The target is a YcfA-like protein. Its binding site is a face made of β-strands and adjoining loops, where hydrophobic side chains lie among arginines, glutamines and acidic residues. The binder is an 81-residue miniprotein of three helices.

Target sequence: MSKLPVISGKECIKALKKVGFVVFRQRGSHITMIREDPQCQVTIPNHKTVAKGTLRAIIRQADLTVDEFTKLL

Starting binder: MSLEEELAREFRRALRRARDEDSYQNLFFAYRRAVARLRRRAEREGLSSREYRELVRRTFRREMEEVARENAREDAAEAAQ

Predicted starting complex, target first:
């Protein structure tokens, strides 16, 4: 299994924009992004460091492997 | 009203409804329903499947980014309280 990066919420958001996600709403520290095709909604905690379990869930929801996601950083 | 304008109106309405929801399943359903409904009109107007897909993609992106900007203004105003 590829090593999961240690990144901020801002870095995660920047990476997901490269695969078609758009920031749609922000409520407190949580940012919701959407993509219409393939249709997806993800929520990113805008923290200095995204918890590894949360990052794994986001990457899976975005239909990416860890390697694919790391290339977007 | 042009096909593009009808798509935009349908998409804008769905996007504005979604801004206050936790799950965007209704947005995605409305998207698919509008695209399916207007496909027949696109065919009557002579658009190929590729042309229709590109029109849909372009139109939804534009409307999504516009509503996202509206949301950003609302979210910033709320955070300033």
């Amino acid at each position: 299994m590829s090593k999961l990066p240690v990144i901020s919420g801002k870095e995660c958001i920047k990476a997901l924009k490269k695969v078609g996600f758009v920031v749609f709403r922000q409520r407190g520290s949580h940012i919701t992004m959407i993509r219409e095709d393939p249709q997806c909604q993800v929520t990113i905690p805008n923290h200095k460091t995204v918890a590894k379990g949360t990052l794994r869930a986001i990457i899976r929801q975005a239909d990416l492997t860890v390697d694919e996601f790391t290339k977007l950083l | 009203m042009s096909l593009e304008e009808e798509l935009a109106r349908e998409f804008r309405r769905a996007l504005r409804r979604a801004r206050d929801e936790d799950s965007y399943q209704n947005l995605f359903f409305a998207y698919r329903r509008a695209v399916a409904r207007l496909r027949r009109r696109a065919e009557r107007e002579g658009l190929s499947s590729r042309e229709y897909r590109e029109l849909v993609r372009r139109t939804f992106r534009r409307e999504m980014e516009e509503v996202a900007r509206e949301n950003a203004r609302e979210d910033a105003a709320e955070a300033a309280q």

In the starting complex, all three helices meet target Phe24. Helix 2 also covers target Gln39 to Gln41, while helix 3 reaches from target Glu36 past Val22 and Ile34 to Arg25 and Gln26. All structures and binding outcomes here are computed, and none has been measured.

## Candidate 1

The swaps are Arg19Met, Asp22Ser, Arg32Tyr and Glu78Ser. Binder Arg19 lies against target Phe24 and Arg25, with a backbone hydrogen bond to the latter. Loop residue Asp22 has a backbone bond to target Gln41, Arg32 hydrogen-bonds to target Gln39, and Glu78 grazes target Arg27.

The candidate ranks worse than the start. Met19 and Tyr32 touch the same partners without the hydrogen bonds, Ser22 switches to target Arg27, and Ser78 makes no lasting contact. Helix 2 also loses its backbone bonds to the target, so a thinner polar network is a plausible cause.

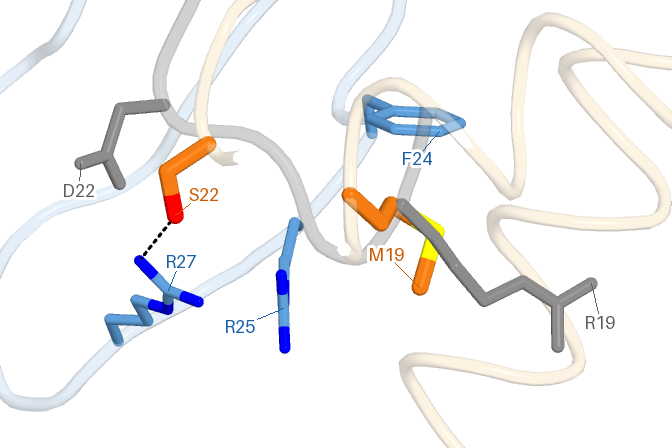
Arg19Met and Asp22Ser near target Phe24, Arg25 and Arg27, with old side chains gray, new ones orange and target residues blue. Here and below, any dashes link polar atoms that lie close in one sampled model; some don't hold up in repeat predictions, and the text doesn't count them.

## Candidate 2

Leu15Ile, Asp22Ile and Phe60Arg alter a helix 1 contact with target Phe24, the loop's bond to target Gln41, and a helix 3 contact with target Glu36.

Computed binding drops sharply. Ile15 still meets target Phe24 and Arg60 gains a salt bridge to target Glu36, but Ile22 disengages, and binder Arg19, Tyr24 and Phe28 lose their backbone bonds. The new charge pair apparently cannot offset these losses.

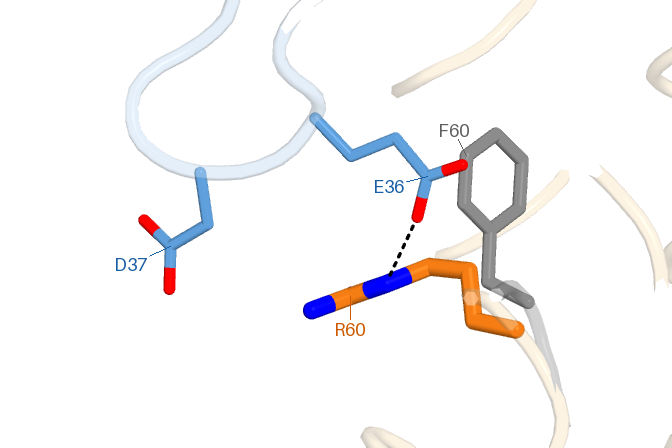
Phe60Arg beside target Glu36 and Asp37.

## Candidate 3

This candidate combines Ala18Glu, Arg32Lys, Phe60His and Ala68Tyr. Binder Ala18 brushes target Phe24 and Ala68 sits against it, while Arg32 and Phe60 meet target Gln39 and Glu36, respectively.

It ranks far worse than the start, and the binder cannot be placed reliably. A tyrosine at position 68 may crowd target Phe24 where a methyl group fits, though no contacts are available to confirm this.

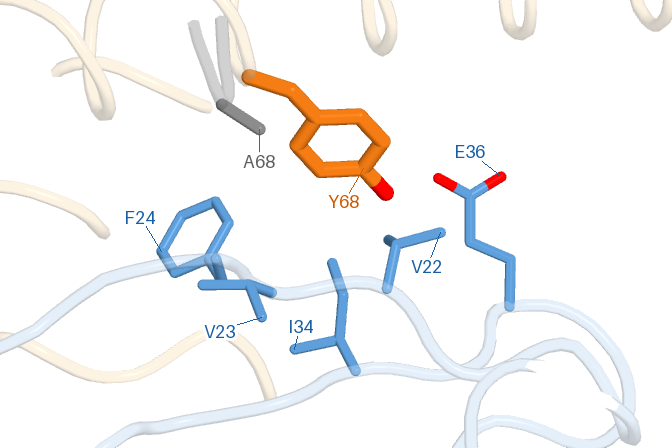
Ala68Tyr among target Val22, Val23, Phe24, Ile34 and Glu36.

## Candidate 4

Next come Tyr24Glu, Val67His and Glu74Pro. Binder Tyr24, on helix 2, spans target Phe24, Thr32, Ile34 and Gln41. On helix 3, Val67 rests on target Phe24 and Glu74 skims target Arg25.

The modelled interaction gets much weaker, with no dependable binding arrangement. Trading a broad aromatic ring for a carboxylate probably costs hydrophobic burial, although the polar histidine or a helix-distorting proline could also contribute.

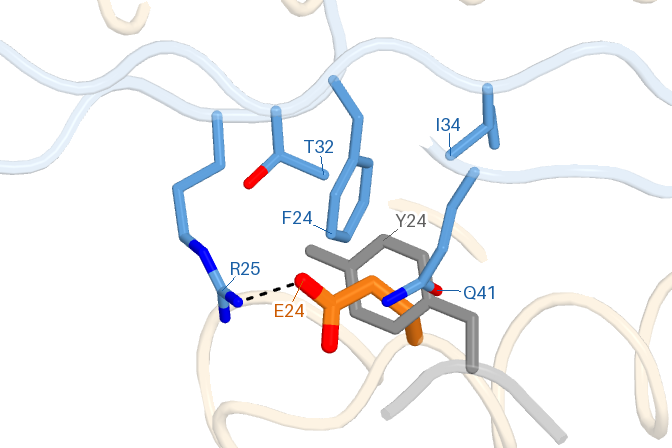
Tyr24Glu with target Phe24, Thr32, Ile34 and Gln41.

## Candidate 5

The swaps are Asp20Pro, Val67Ala and Glu74Lys. Binder Asp20, in helix 1, forms a salt bridge with target Arg25, which Glu74 just reaches, and Val67 contacts target Phe24.

This design ranks far below the start. Ala67 keeps its contact, but neither Pro20 nor Lys74 holds one. Removing acidic groups near target Arg25 likely reduces electrostatic attraction, and proline may strain the helix.

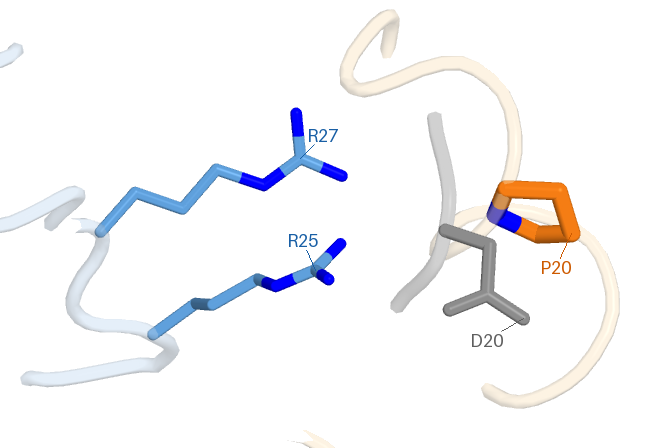
Asp20Pro near target Arg25 and Arg27.

## Candidate 6

Phe28Tyr, Asn71Phe and Asp75Glu arrive together. Binder Phe28 lies on target Gln39 and Cys40, and Asn71 hydrogen-bonds to the backbone of target Phe24. Asp75 pairs with target Arg25 and bonds to the backbone of target Gln26.

The set is predicted to destabilize the complex greatly. Tyr28 only grazes target Gln39, Phe71 meets target Phe24 and Arg25 without a hydrogen bond, and Glu75 loses its hold. Short polar side chains on helix 3 seem to suit this stretch of target backbone, where even an extra methylene can misplace a carboxylate.

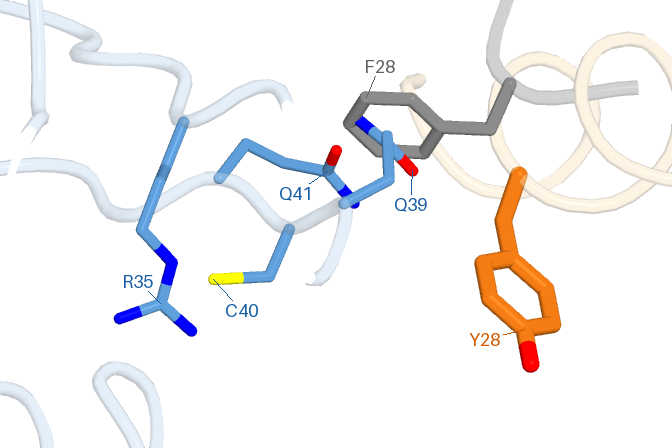
Phe28Tyr beside target Gln39, Cys40 and Gln41.

## Candidate 7

Phe28Ile, Arg32Asp and Glu74Ile replace the ring on target Gln39 and Cys40, a hydrogen-bond partner of that glutamine, and a marginal contact with target Arg25.

Computed binding goes down. Ile28 scarcely reaches target Gln39, Asp32 and Ile74 have no stable partners, and the backbone bonds to target Gln41 disappear. The shorter side chains probably leave helix 2 poorly seated.

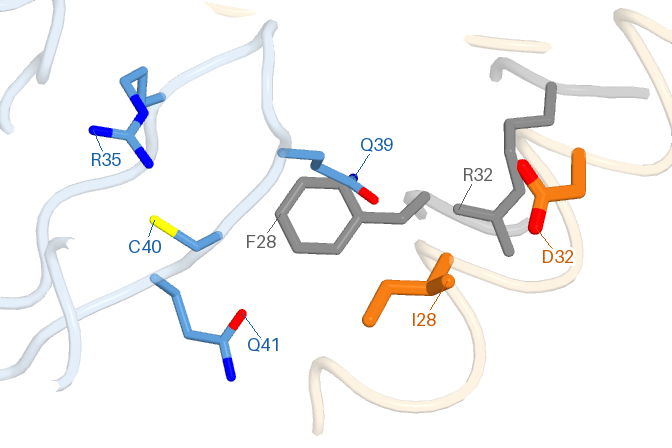
Phe28Ile and Arg32Asp near target Arg35, Gln39, Cys40 and Gln41.

## Candidate 8

The swaps are Asp22Glu, Phe29Ala and Ala72Leu. Binder Asp22 has its backbone bond to target Gln41, while Phe29 on helix 2 and Ala72 on helix 3 make no persistent contact.

The candidate ranks better and becomes the best design so far, with all three swaps carried forward. Glu22 retains the backbone bond, Ala29 stays clear of the target, and Leu72 now reaches target Val23 and Arg25. Leucine can cover both a valine and the aliphatic stem of an arginine, making added burial the likeliest explanation, although the swap is not tested alone.

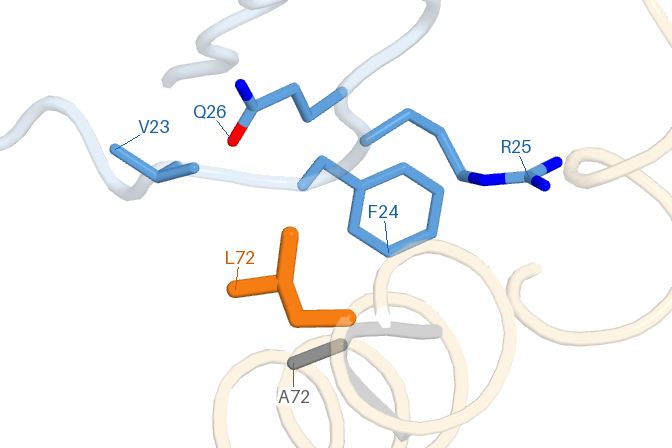
Ala72Leu alongside target Val23, Phe24, Arg25 and Gln26.

## Candidate 9

Tyr24Pro, Arg32Lys, Phe60Lys and Asp75Tyr are applied to candidate 8. The outgoing residues contact, in order, the patch around target Phe24, target Gln39, target Glu36, and target Arg25 and Gln26.

The modelled interaction weakens greatly, and no trustworthy placement emerges. Losing both the tyrosine's broad surface and the aspartate's salt bridge may release two helices at once.

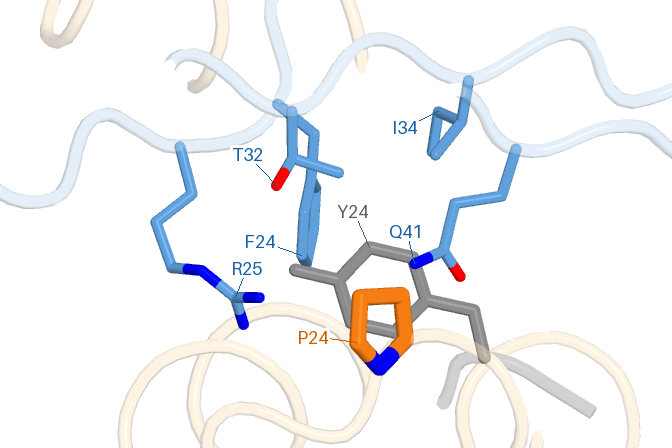
Tyr24Pro with target Phe24, Thr32, Ile34 and Gln41.

## Candidate 10

Here the swaps are Leu15Asn, Asp20Glu and Phe60Ile. In the best design so far, Leu15 touches target Phe24, Asp20 only brushes target Arg25, and Phe60 leans on target Glu36.

The result ranks far worse, and its binding geometry is uncertain. A polar amide is plausibly a poor substitute for leucine against an aromatic ring, but the three effects cannot be separated.

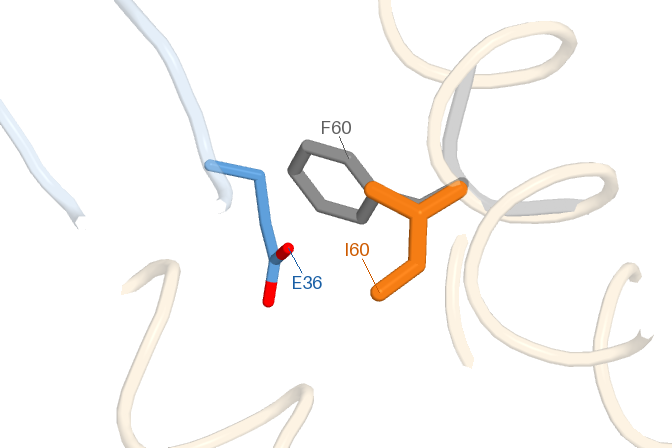
Phe60Ile next to target Glu36.

## Candidate 11

Leu15Val, Glu22Gln and Phe28Lys change a contact with target Phe24, the loop's backbone bond to target Gln41, and the ring covering target Gln39 and Cys40.

Computed binding falls steeply. Val15 still meets target Phe24, but Gln22 disengages, and Lys28 makes a backbone bond to target Gln39 without the ring's packing. Binder Arg19 and Arg32 also lose hydrogen bonds. The missing ring and a more positive charge near the target's arginines may both count against it.

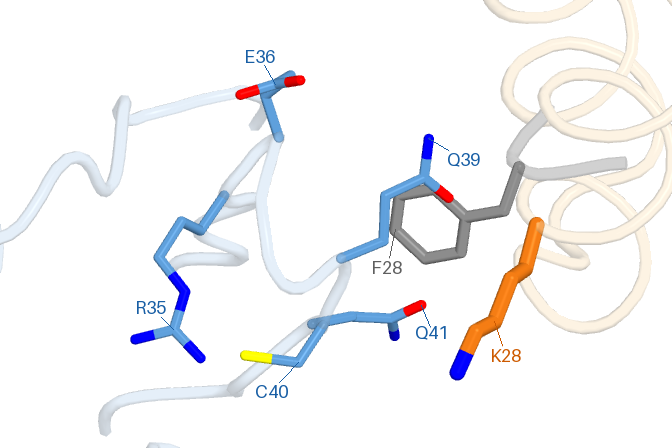
Phe28Lys near target Arg35, Glu36, Gln39, Cys40 and Gln41.

## Candidate 12

This candidate carries Glu22Asp, Asn71Ala, Leu72Asn and Asp75Glu. Binder Glu22 bonds to target Gln41, and the other three residues line the target strand from Val23 to Gln26.

A large destabilization is predicted. Asp22 finds a salt bridge with target Arg27, but Ala71 and Asn72 lose contact and Glu75 hardly reaches target Gln26. The likely cost is that this end of helix 3 lets go of the strand.

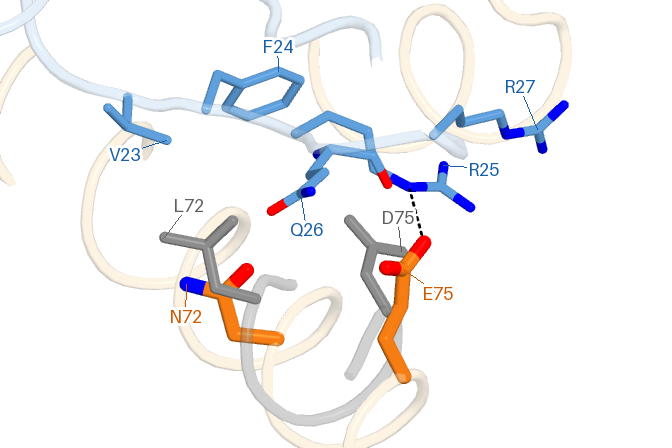
Asp75Glu and Leu72Asn along target Val23 to Arg27.

## Candidate 13

The swaps are Tyr24Leu, Phe28Val, Phe60Tyr and Asp75Gly. The two helix 2 rings together cover target Phe24, Thr32, Ile34 and Gln39 to Gln41. Binder Phe60 meets target Glu36, and Asp75 holds target Arg25 and Gln26.

The design ranks far worse than candidate 8. Leu24 keeps only target Thr32 and Gln41, Val28 makes glancing contacts, and Gly75 has no steady partner. Tyr60 adds a hydrogen bond to target Gln39, and new backbone bonds form to target Arg25 and Arg27, but these seem insufficient to replace the lost aromatic coverage and salt bridge.

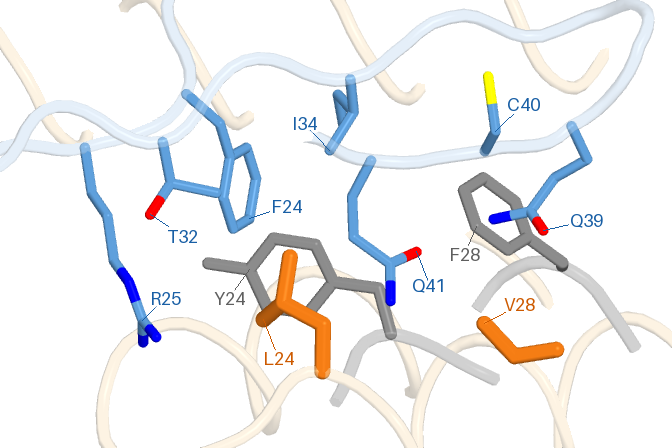
Tyr24Leu and Phe28Val with target Phe24, Thr32, Ile34 and Gln39 to Gln41.

## Candidate 14

Phe28Glu, Tyr31Asn, Ala68Tyr and Leu72Trp affect helices 2 and 3. Binder Phe28 contacts target Gln39 and Cys40, and Tyr31 contacts target Glu36. Ala68 sits on target Phe24, and Leu72 on target Val23 and Arg25.

The modelled interaction becomes far weaker, leaving the binder's position unresolved. Helix 2 may lose too much nonpolar surface while helix 3 gains too much bulk.

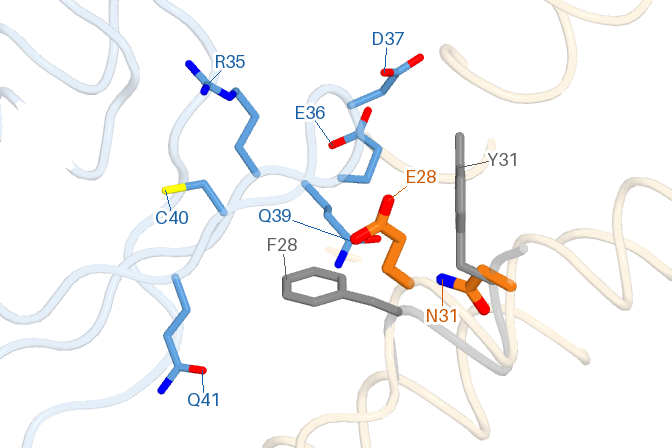
Phe28Glu and Tyr31Asn, laid onto the earlier design's pose, near target Glu36, Gln39 and Cys40.

## Candidate 15

Leu15Glu, Phe28Tyr, Phe60Met and Asp75Asn replace, in order, partners of target Phe24, of target Gln39 and Cys40, of target Glu36, and of target Arg25 and Gln26.

Computed binding goes down by a wide margin, and no reliable complex is found. Placing a charge beside target Phe24 and neutralizing the partner of target Arg25 are both plausible causes.

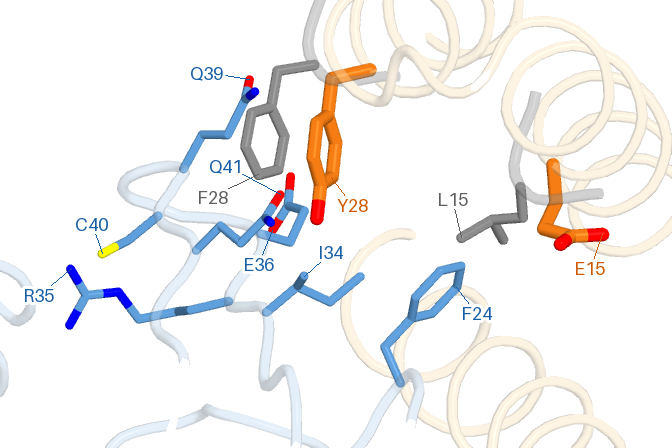
Phe28Tyr and Leu15Glu with target Phe24, Ile34, Gln39 and Cys40.

## Candidate 16

The swaps are Arg19Tyr, Ala34Ile, Phe60Met and Ala68Gly. In candidate 8, Arg19 makes backbone bonds to target Arg25 and Arg27, and Ala34 has no regular contact. Phe60 rests on target Glu36, and Ala68 on target Phe24.

The modelled interaction gets stronger, and all four swaps pass into the best design so far. Tyr19 lies against target Phe24 and Arg25 while keeping the backbone bond to the latter. Met60 still contacts target Glu36, Gly68 skims the target, and binder Ile34 remains unengaged.

Binder Glu22 and Tyr24 lose their backbone bonds to target Gln41, but Glu22 gains salt bridges to target Arg25 and Arg27. The added ring and these charge pairs probably explain the gain, though no single swap can be credited.

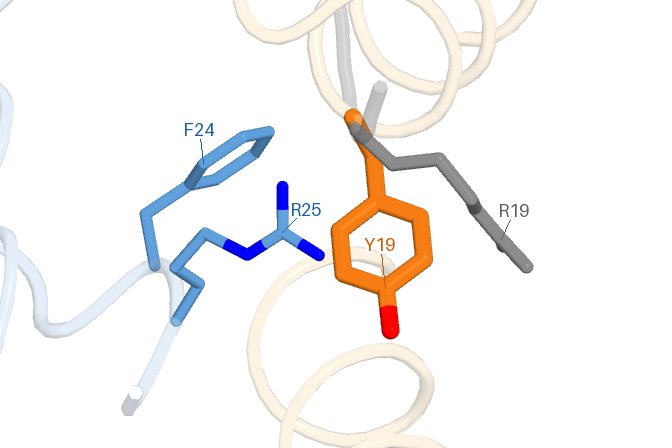
Arg19Tyr beside target Phe24 and Arg25.

## Candidate 17

Glu22Asp, Tyr31Lys and Asp75Glu are made on candidate 16. Binder Glu22 bridges target Arg25 and Arg27, Tyr31 lies on target Glu36, and Asp75 engages target Arg25 and Gln26.

This candidate ranks worse. Asp22 pairs only with target Arg25, and Glu75 keeps the bond to the backbone of target Gln26 but loses its salt bridge. Lys31 pairs with target Glu36, while binder Arg61 loses that pairing and its hydrogen bond to target Gly20. The acids' lengths appear to matter, and the lysine may merely displace an existing partner.

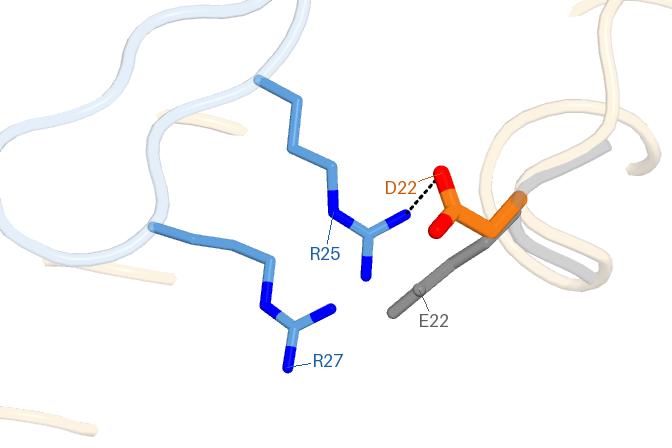
Glu22Asp near target Arg25 and Arg27.

## The resulting design

Candidate 16 is the best overall and ranks far better than the start, with a confidently predicted interface. It carries Arg19Tyr, Asp22Glu, Phe29Ala, Ala34Ile, Phe60Met, Ala68Gly and Ala72Leu.

Final binder: MSLEEELAREFRRALRRAYDEESYQNLFAAYRRIVARLRRRAEREGLSSREYRELVRRTMRREMEEVGRENLREDAAEAAQ

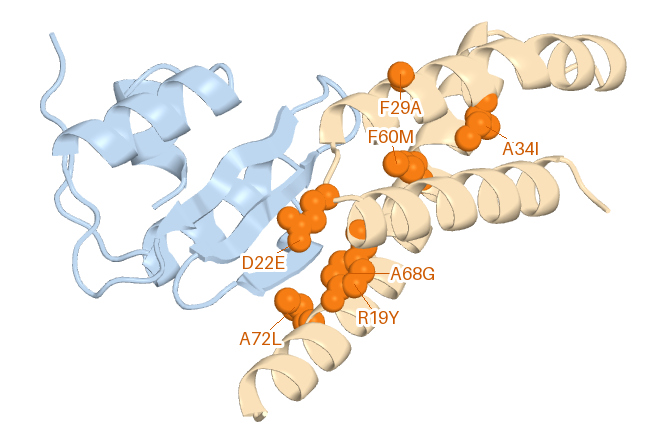
The whole final complex, with the target pale blue, the binder pale orange and side chains that differ from the start as orange spheres.

## What the target wants

Because the swaps come in groups, each positional preference is an inference. The predictions favor a hydrophobic enclosure for target Phe24, built from binder Leu15, Tyr19, Tyr24 and Val67, with a small residue at position 68. Binder Met64 extends the cover to target Val22 and Ile34, and Leu72 to target Val23 and Arg25. Binder Phe28 and Arg32 hold the region around target Gln39, and either phenylalanine or methionine serves at position 60.

Around this core, the predictions favor polar groups of the proper reach: glutamate at binder position 22 for target Arg25 and Arg27, aspartate at 75 for target Arg25 and the Gln26 backbone, asparagine at 71 for the target Phe24 backbone, and arginine at 61 for target Glu36.

They disfavor shrinking the binder's rings at 24 and 28, placing polar residues at 15 or bulk at 68, lengthening or neutralizing Asp75, and adding a salt bridge at the expense of established contacts.